# Designing a minibinder for a conserved domain protein from Rhodospirillales

Target sequence (possibly one domain of the protein): MRTFTIADPEDGRLTRELGVLDLPGGGRLRIGTALLPAGARIPDAGASLHAGHELSVILSGRAETESGGEAAVIGGGMVSVIPAGEPHVAVVREEMRLVYFMLEPAS

Starting binder: NFKRNGDTLTVEDQIPLLKIAMKGLREAYARKGKTEEQVEEGRRIMKPLEQALARLEEIAKEEQ

A model of the two together, with the target as the first chain:
């Protein structure tokens, strides 16, 4: 049996980038972790918006989200997909741990 | 490469996590009631992920 520990963000950071894979077409795949404290609103104000597609494998926790005008509750055992350019916000109800994949297209 | 508690998260360790994420994407965009535009959006996201997975699998073989 082989095991590994998924590293949490350190020093109060919400995210930790674990690596970047360059893709043949000039895009990139970023992998990292997030540890989102209960009670947090992410972002603190407004909405988050990024140029890449974000896939998150949610390991534990619970958050209320609004993304692209659609509300949802996300938690452990779910995969969330936020397309590039889609505004999103989360209110964390139970401390959330996830692994994200950020797919950045070639520009 | 990646490091976790002094160790690097290997390409071999990333592959199953990426596969789980891609399975979730496939299911989210293949559900009943999706518009043709939504299905195409899922396909556009999936294509470069398939390239990324193939590249990770190549790297994993080379490191053996």

All structures here are computed, and the effect of each change is inferred from those predictions rather than measured.

## Variant 1

Would a binder with phenylalanine in place of Leu17, isoleucine in place of Leu18, glycine in place of Ala21 and phenylalanine in place of Leu56 be predicted to bind more weakly than the starting design, or more strongly? Far more weakly, so the start remains the running best.

The binder's Leu17, Leu18 and Ala21, on its first helix, all rest against the target's Phe101, while Leu56, on the second, meets the target's Leu21. The variant cannot be placed reliably. Reshaping so much nonpolar surface probably spoils the fit, though no single change can be blamed.

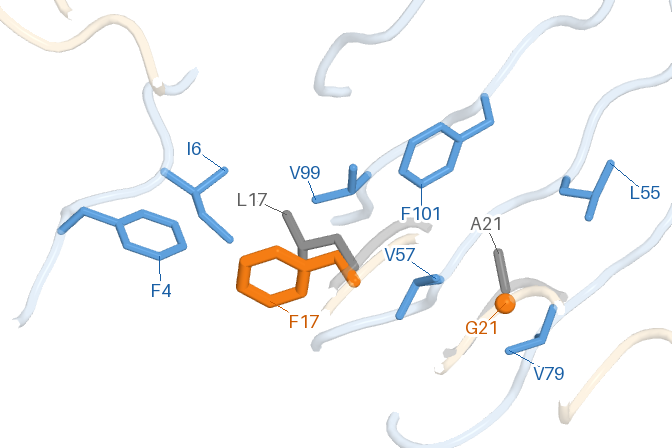
Phenylalanine in place of Leu17 and glycine in place of Ala21 near the target's Leu55, Val57 and Phe101, with old side chains gray, new ones orange and target residues blue. In every panel, a dashed line is a polar contact in that particular model; the text goes by what most predictions agree on, which may be fewer bonds.

## Variant 2

What are serine in place of Asn5, glycine in place of Tyr29, phenylalanine in place of Pro48 and leucine in place of Arg55 likely to do to binding? They are predicted to diminish it greatly.

In the running best, Pro48 lies against the target's Leu103 and Arg55 against its Leu21. Tyr29 only grazes the target, and Asn5 makes no lasting contact. Glycine could loosen the first helix, or phenylalanine could crowd the interface, but the variant's position is too uncertain to tell.

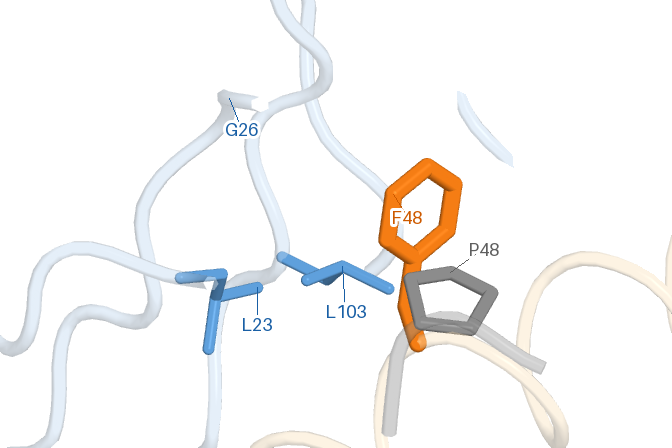
Phenylalanine in place of Pro48, with the target's Leu23, Gly26 and Leu103.

## Variant 3

Would you keep a variant with aspartate in place of the binder's Leu18, or drop it? Drop it; predicted binding suffers badly.

This leucine nestles against the target's Leu29 and Phe101, and with aspartate no convincing complex forms. Burying a carboxylate among hydrocarbons is costly, and the shorter side chain probably also leaves the space unfilled.

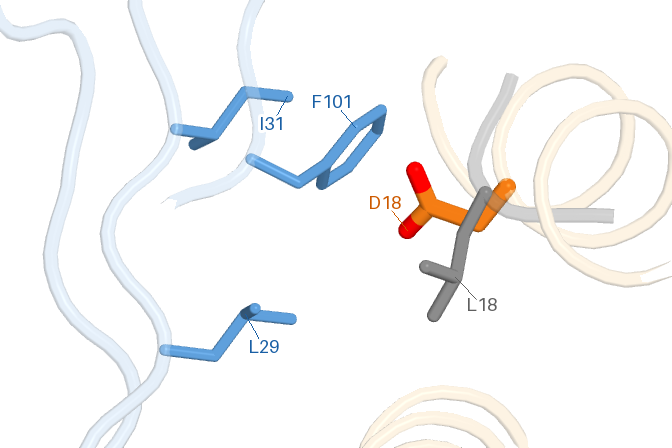
Aspartate in place of the binder's Leu18, with the target's Leu29, Ile31 and Phe101.

## Variant 4

Does leucine in place of Gln14 strengthen predicted binding? Yes, and this variant becomes the running best.

Both side chains reach from the first helix to the target's Ile31. The partner stays the same, so the gain probably comes from chemistry: isoleucine offers an amide no hydrogen bond, whereas leucine matches its nonpolar surface.

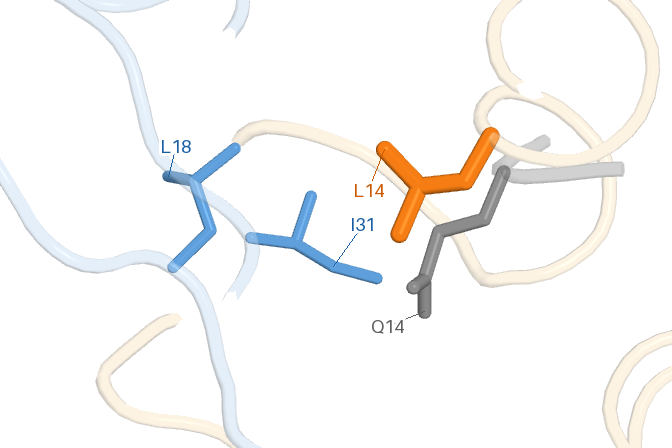
Leucine in place of Gln14, with the target's Leu18 and Ile31.

## Variant 5

With arginine in place of Ala21, would the binder hold the target more weakly than the running best does, or more strongly? Much more weakly, by the prediction.

Alanine's methyl group tucks against the target's Leu55 and Phe101. The arginine variant finds no dependable binding position, which suggests that this nonpolar spot cannot accommodate a long, charged side chain.

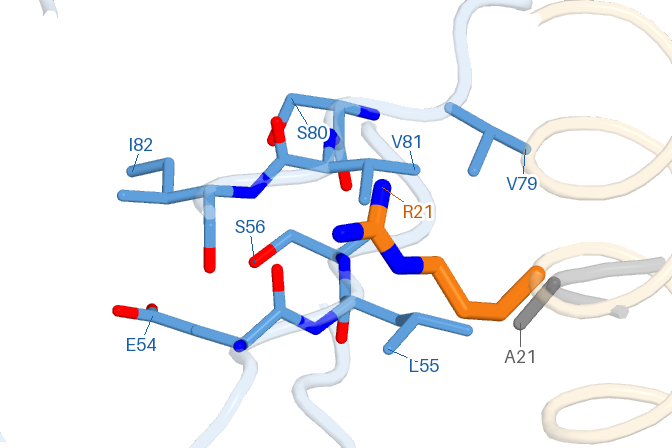
Arginine in place of Ala21, with target residues including Leu55, Val79 and Val81.

## Variant 6

What should isoleucine in place of Leu25, serine in place of Pro48, asparagine in place of Gln51 and valine in place of Leu56 do to binding? The computed result is a steep decline.

The binder's Leu25 contacts the target's Leu55 and Val81, and the other three original residues meet its Leu103, Pro24 and Leu21, respectively. The variant has no trustworthy placement. Shorter or differently branched side chains may fit these surfaces poorly, but their effects cannot be separated.

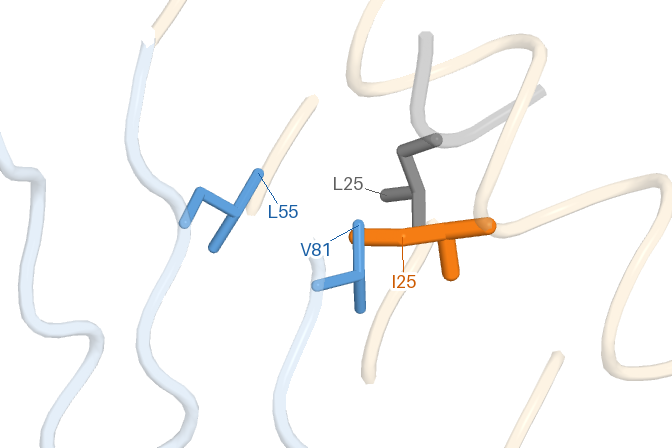
Isoleucine in place of Leu25, with the target's Leu55 and Val81.

## Variant 7

Is a variant with lysine in place of Leu49 one to keep or to drop? Drop it; modelled binding is far worse.

Leu49, on the binder's second helix, leans on the target's Leu103. With lysine, the model cannot settle on a complex. A flexible, charged side chain is probably a poor substitute in this leucine-to-leucine contact.

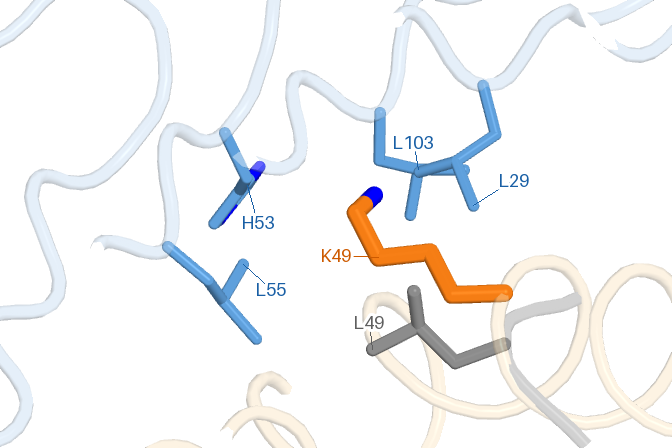
Lysine in place of Leu49, with the target's Leu29, His53, Leu55 and Leu103.

## Variant 8

Does tyrosine in place of Ile45 strengthen the binder's hold? No, predicted binding gets much weaker.

Isoleucine sits against the target's His53 and Leu103. Tyrosine keeps His53 but trades Leu103 for Val81 and Pro83. New neighbours do not guarantee a better fit, and the large ring may simply be too bulky for this part of the second helix.

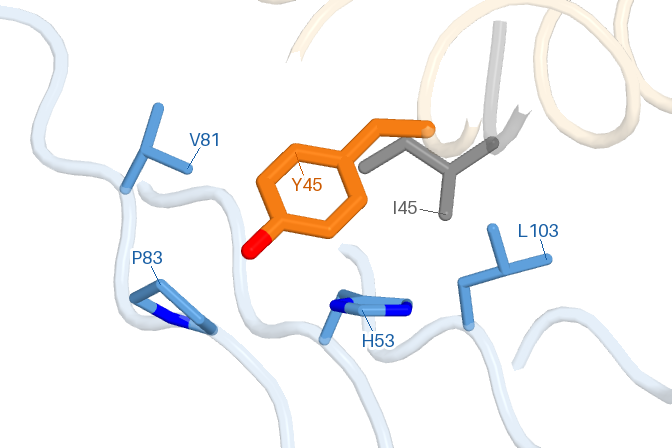
Tyrosine in place of Ile45, with the target's His53, Val81, Pro83 and Leu103.

## Variant 9

Would arginine in place of the binder's Asn5 make predicted binding weaker or stronger? Probably neither; the two are roughly equal, and asparagine stays.

In the current running best, this loop residue hydrogen-bonds to the target's Glu17 and pairs backbone to backbone with its Leu18. Arginine forms no persistent contact, despite the nearby negative charge. These bonds may be worth little because water can replace them.

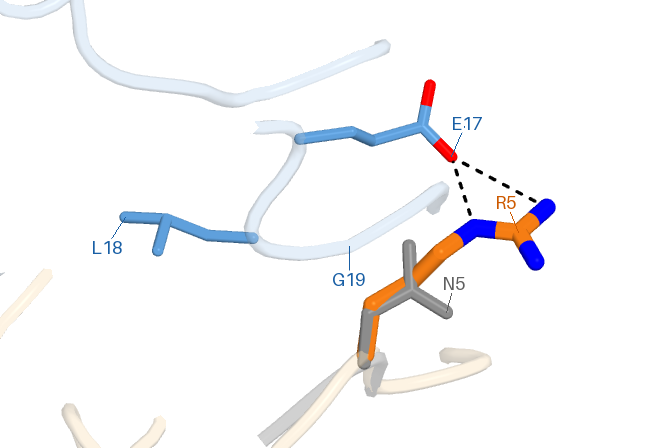
Arginine in place of Asn5, with the target's Glu17, Leu18 and Gly19.

## Variant 10

What is valine in place of Thr8 likely to do to binding? Next to nothing, the prediction says, so threonine remains.

From the binder's loop, Thr8 touches the target's Thr5, Ile6 and Ala7. Valine loses these contacts, but the binder's Asp7 gains a salt bridge to the target's Arg16, and its Leu17 reaches the target's Phe4. The gains may offset the losses.

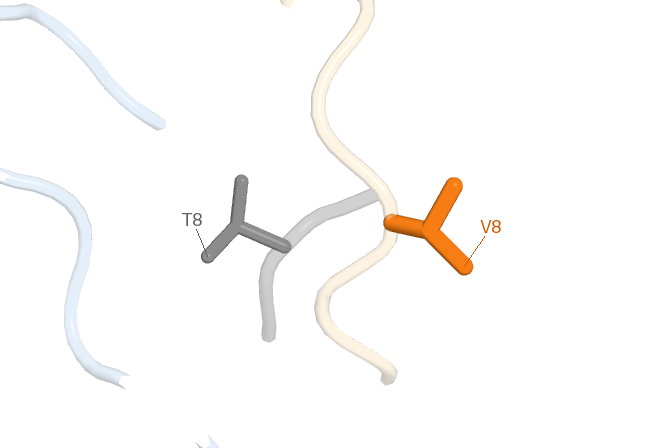
Valine in place of Thr8, with no target residue close enough to be drawn.

## Variant 11

Would you keep isoleucine in place of Leu17, or drop it? Drop it; computed binding falls sharply.

The binder's Leu17 fits against the target's Val99 and Phe101, while the isoleucine variant cannot be docked with confidence. The two side chains are equally large and similarly hydrophobic, so shape is the likely cause. Isoleucine branches closer to the backbone, which alters its reach and suits a helix less well.

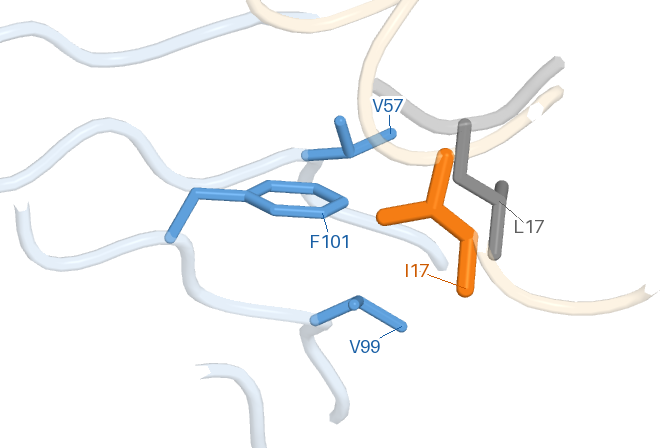
Isoleucine in place of Leu17, with the target's Val57, Val99 and Phe101.

## Variant 12

Do asparagine in place of Phe2, glutamate in place of Thr8, asparagine in place of Leu17 and isoleucine in place of Arg55 strengthen binding? No, they are predicted to weaken it severely.

Phe2, on the binder's short strand, covers the target's Gly19, Val20, Leu21 and Ile31. Both it and Leu17 become small and polar, and no reliable complex remains. That lost nonpolar packing is a plausible cause, though the changes at 8 and 55 may contribute.

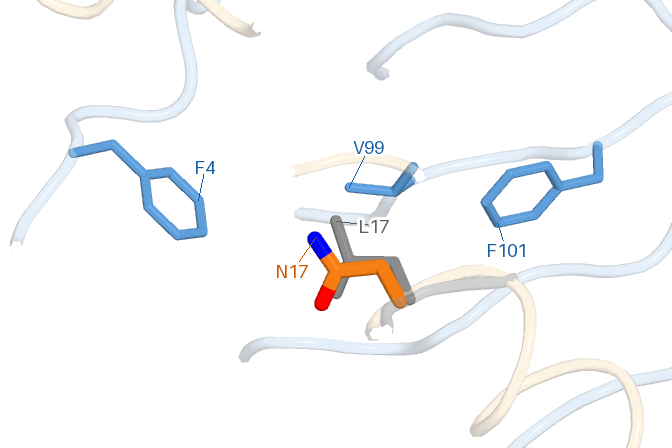
Asparagine in place of Leu17, with the target's Phe4, Val99 and Phe101.

## Variant 13

Would a variant with alanine in place of the binder's Leu18 bind more weakly than the running best, or more strongly? Far more weakly, according to the model.

Leucine's contacts with the target's Leu29 and Phe101 again give way to an uncertain placement. Unlike aspartate, alanine brings no charge, and it favors helices. Together, the two results suggest that the site needs enough nonpolar bulk to fill it.

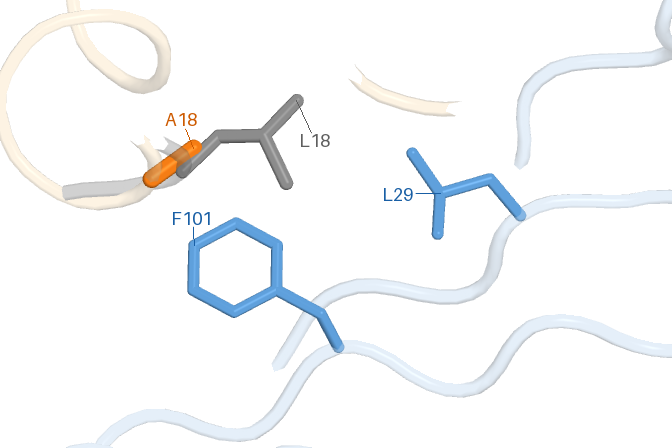
Alanine in place of the binder's Leu18, with the target's Leu29 and Phe101.

## Variant 14

What is tyrosine in place of Phe2 expected to do to binding? Diminish it, so phenylalanine stays.

Tyrosine still lies over the target's Gly19, Val20 and Leu21 but loses Ile31, and the binder's Thr8 parts from the target's Ala7. The added hydroxyl is probably unwelcome near Ile31 and may push the ring aside.

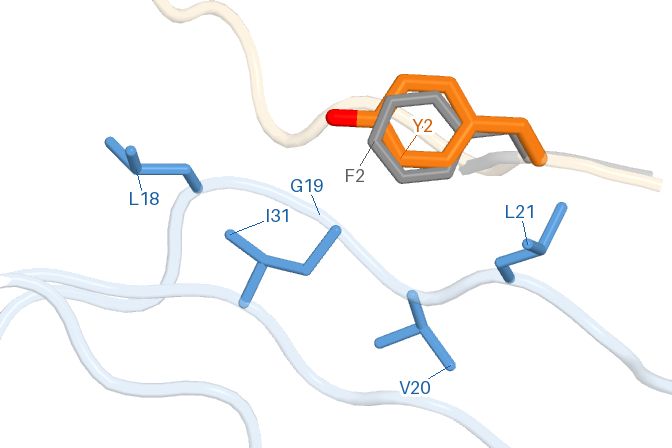
Tyrosine in place of Phe2, with the target's Gly19, Val20, Leu21 and Ile31.

## Variant 15

Should a variant with glutamate in place of Pro48 be kept or dropped? Keep it; predicted binding improves, making this the running best.

Both residues touch the target's Leu103, and glutamate gains no salt bridge, so the local contacts do not explain the result. Proline disrupts backbone hydrogen bonding within a helix, and replacing it may steady the second helix. Elsewhere, the binder's Ala28 now reaches the target's Val81.

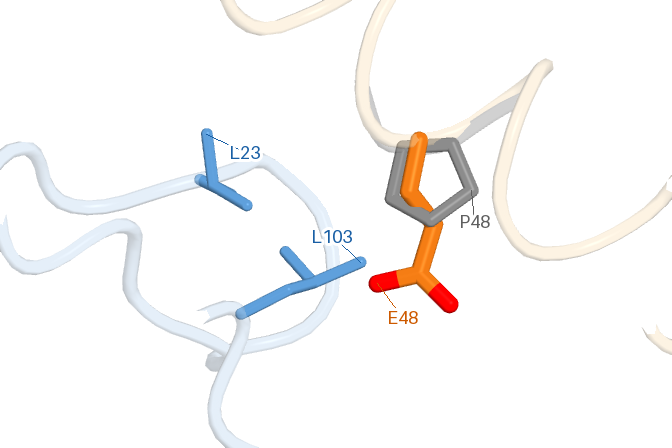
Glutamate in place of Pro48, with the target's Leu23 and Leu103.

## Variant 16

Do valine in place of Lys3, glutamate in place of Asp13, isoleucine in place of Leu14 and alanine in place of Leu56 strengthen binding? No, modelled binding gets weaker, and the variant is set aside.

Position 3 loses its backbone hydrogen bond with the target's Val20. Position 13 keeps the target's Phe4 but loses the salt bridge to its Arg2. Ile14 still meets the target's Ile31, while Ala56 only brushes its Leu21. The binder's Asn5, Leu9 and Leu17 also lose contacts, and gains by its Tyr29, Glu41 and Leu49 apparently fail to compensate. No one change can be singled out.

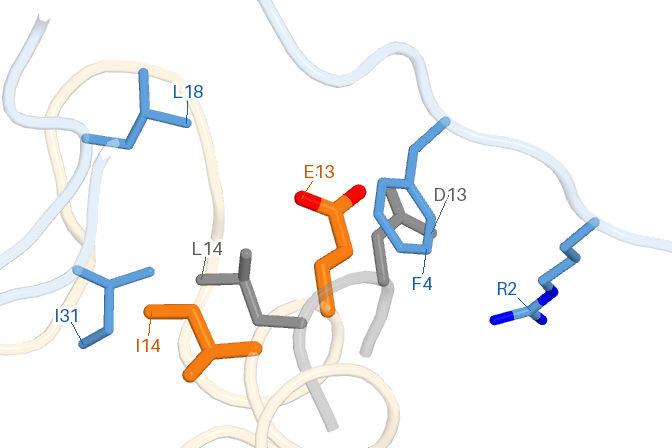
Glutamate in place of Asp13 and isoleucine in place of Leu14, with the target's Arg2, Phe4, Leu18 and Ile31.

## Variant 17

With phenylalanine in place of Ala28, arginine in place of Gln38, valine in place of Ile45 and methionine in place of Arg55, is binding expected to be weaker or stronger? Stronger, and all four changes enter the running best.

Phe28 extends alanine's contact with the target's Val81 to include Pro83. Met55 keeps arginine's partner, the target's Leu21, and adds Leu23 and Pro24. Val45 retains the target's His53 and Leu103, while Arg38 skims its Pro83 and Glu86, where glutamine made no steady contact. The binder's Lys32 also gains a salt bridge to the target's Glu70. Broader nonpolar coverage may explain the improvement, but the credit belongs to the group.

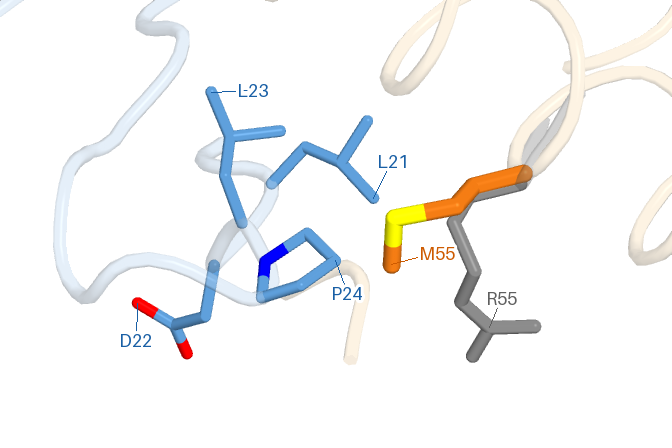
Methionine in place of Arg55, with the target's Leu21, Asp22, Leu23 and Pro24.

## Variant 18

What is leucine in place of Met55 likely to do to binding? Very little is predicted to change, so methionine stays.

Leucine loses the target's Leu21 and only lightly touches its Asp22, Leu23 and Pro24, while the binder's Gln51 settles against Pro24. Methionine's closer packing therefore seems dispensable, and leucine here may not have been the trouble in variant 2.

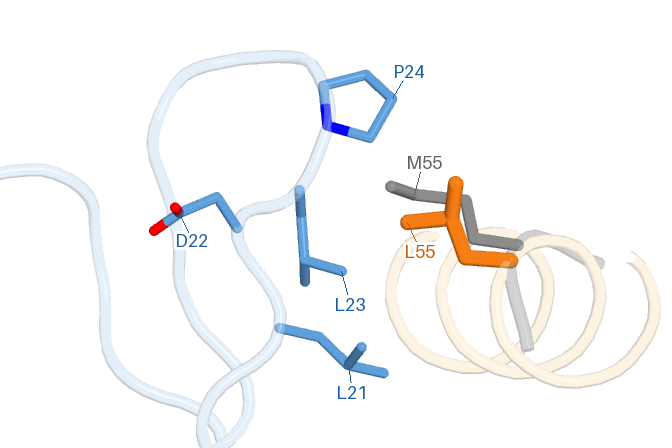
Leucine in place of Met55, with the target's Leu21, Asp22, Leu23 and Pro24.

## Variant 19

Would you keep glutamate in place of the binder's Asn5, or drop it? Either way; predicted binding hardly shifts, and asparagine is retained.

Glutamate gives up asparagine's hydrogen bonds to the target's Glu17 and Leu18, and the binder's Phe2 slips off the target's Leu21. Since either charge is tolerated at position 5, its contacts probably contribute little.

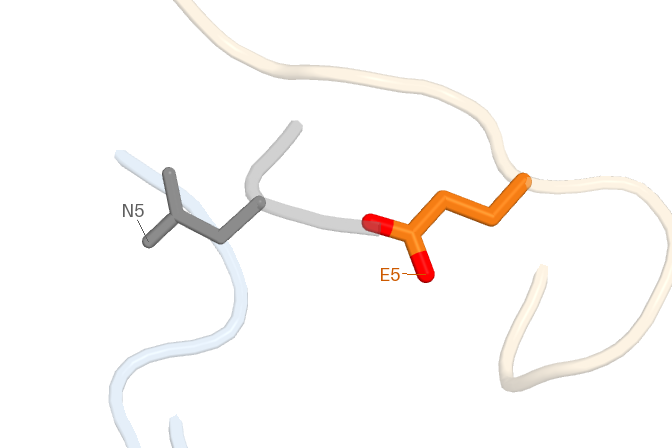
Glutamate in place of Asn5, with no target residue close enough to be drawn.

## The best design and what the target favors

Variant 17 is the best overall, with a confidently modelled interface and far better predicted binding than the start. It carries Leu14, Phe28, Arg38, Val45, Glu48 and Met55.

Final binder: NFKRNGDTLTVEDLIPLLKIAMKGLREFYARKGKTEERVEEGRRVMKELEQALAMLEEIAKEEQ

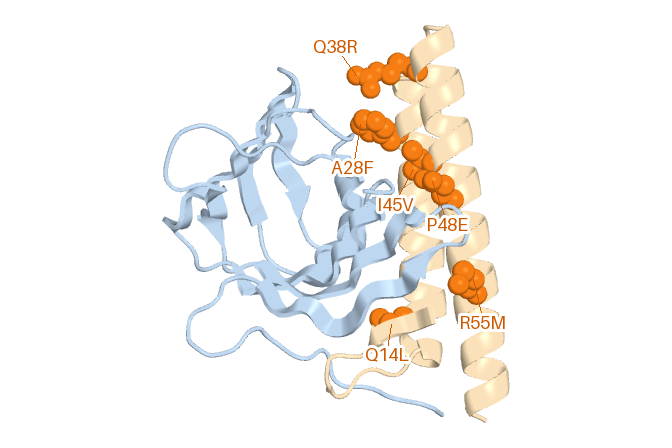
The whole final complex, with the target pale blue, the binder pale orange and side chains that differ from the start as orange spheres.

The predictions favor a close, nonpolar fit to the target's strands around Phe101, Leu103, Leu55 and Ile31. On the binder, that means leucine at 14, 17, 18 and 49, a small residue at 21 and phenylalanine at 2. Glutamate does better than proline at 48, and compact, branched side chains suit 45. Phe28 and Met55 extend the nonpolar coverage, though their individual benefits are unproven.

Around this core, the binder's strand pairs with the target's Val20 and Asp22. Its Glu12 and Asp13 form salt bridges with the target's Arg2, and its Arg31 and Lys32 do so with the target's Glu70, although none was tested alone. Loop positions 5 and 8 appear forgiving.

The predictions argue against charges at binder positions 18, 21 and 49, shrinking the side chain at 18, tyrosine at 2 or 45, and even so modest a change of shape as isoleucine at 17.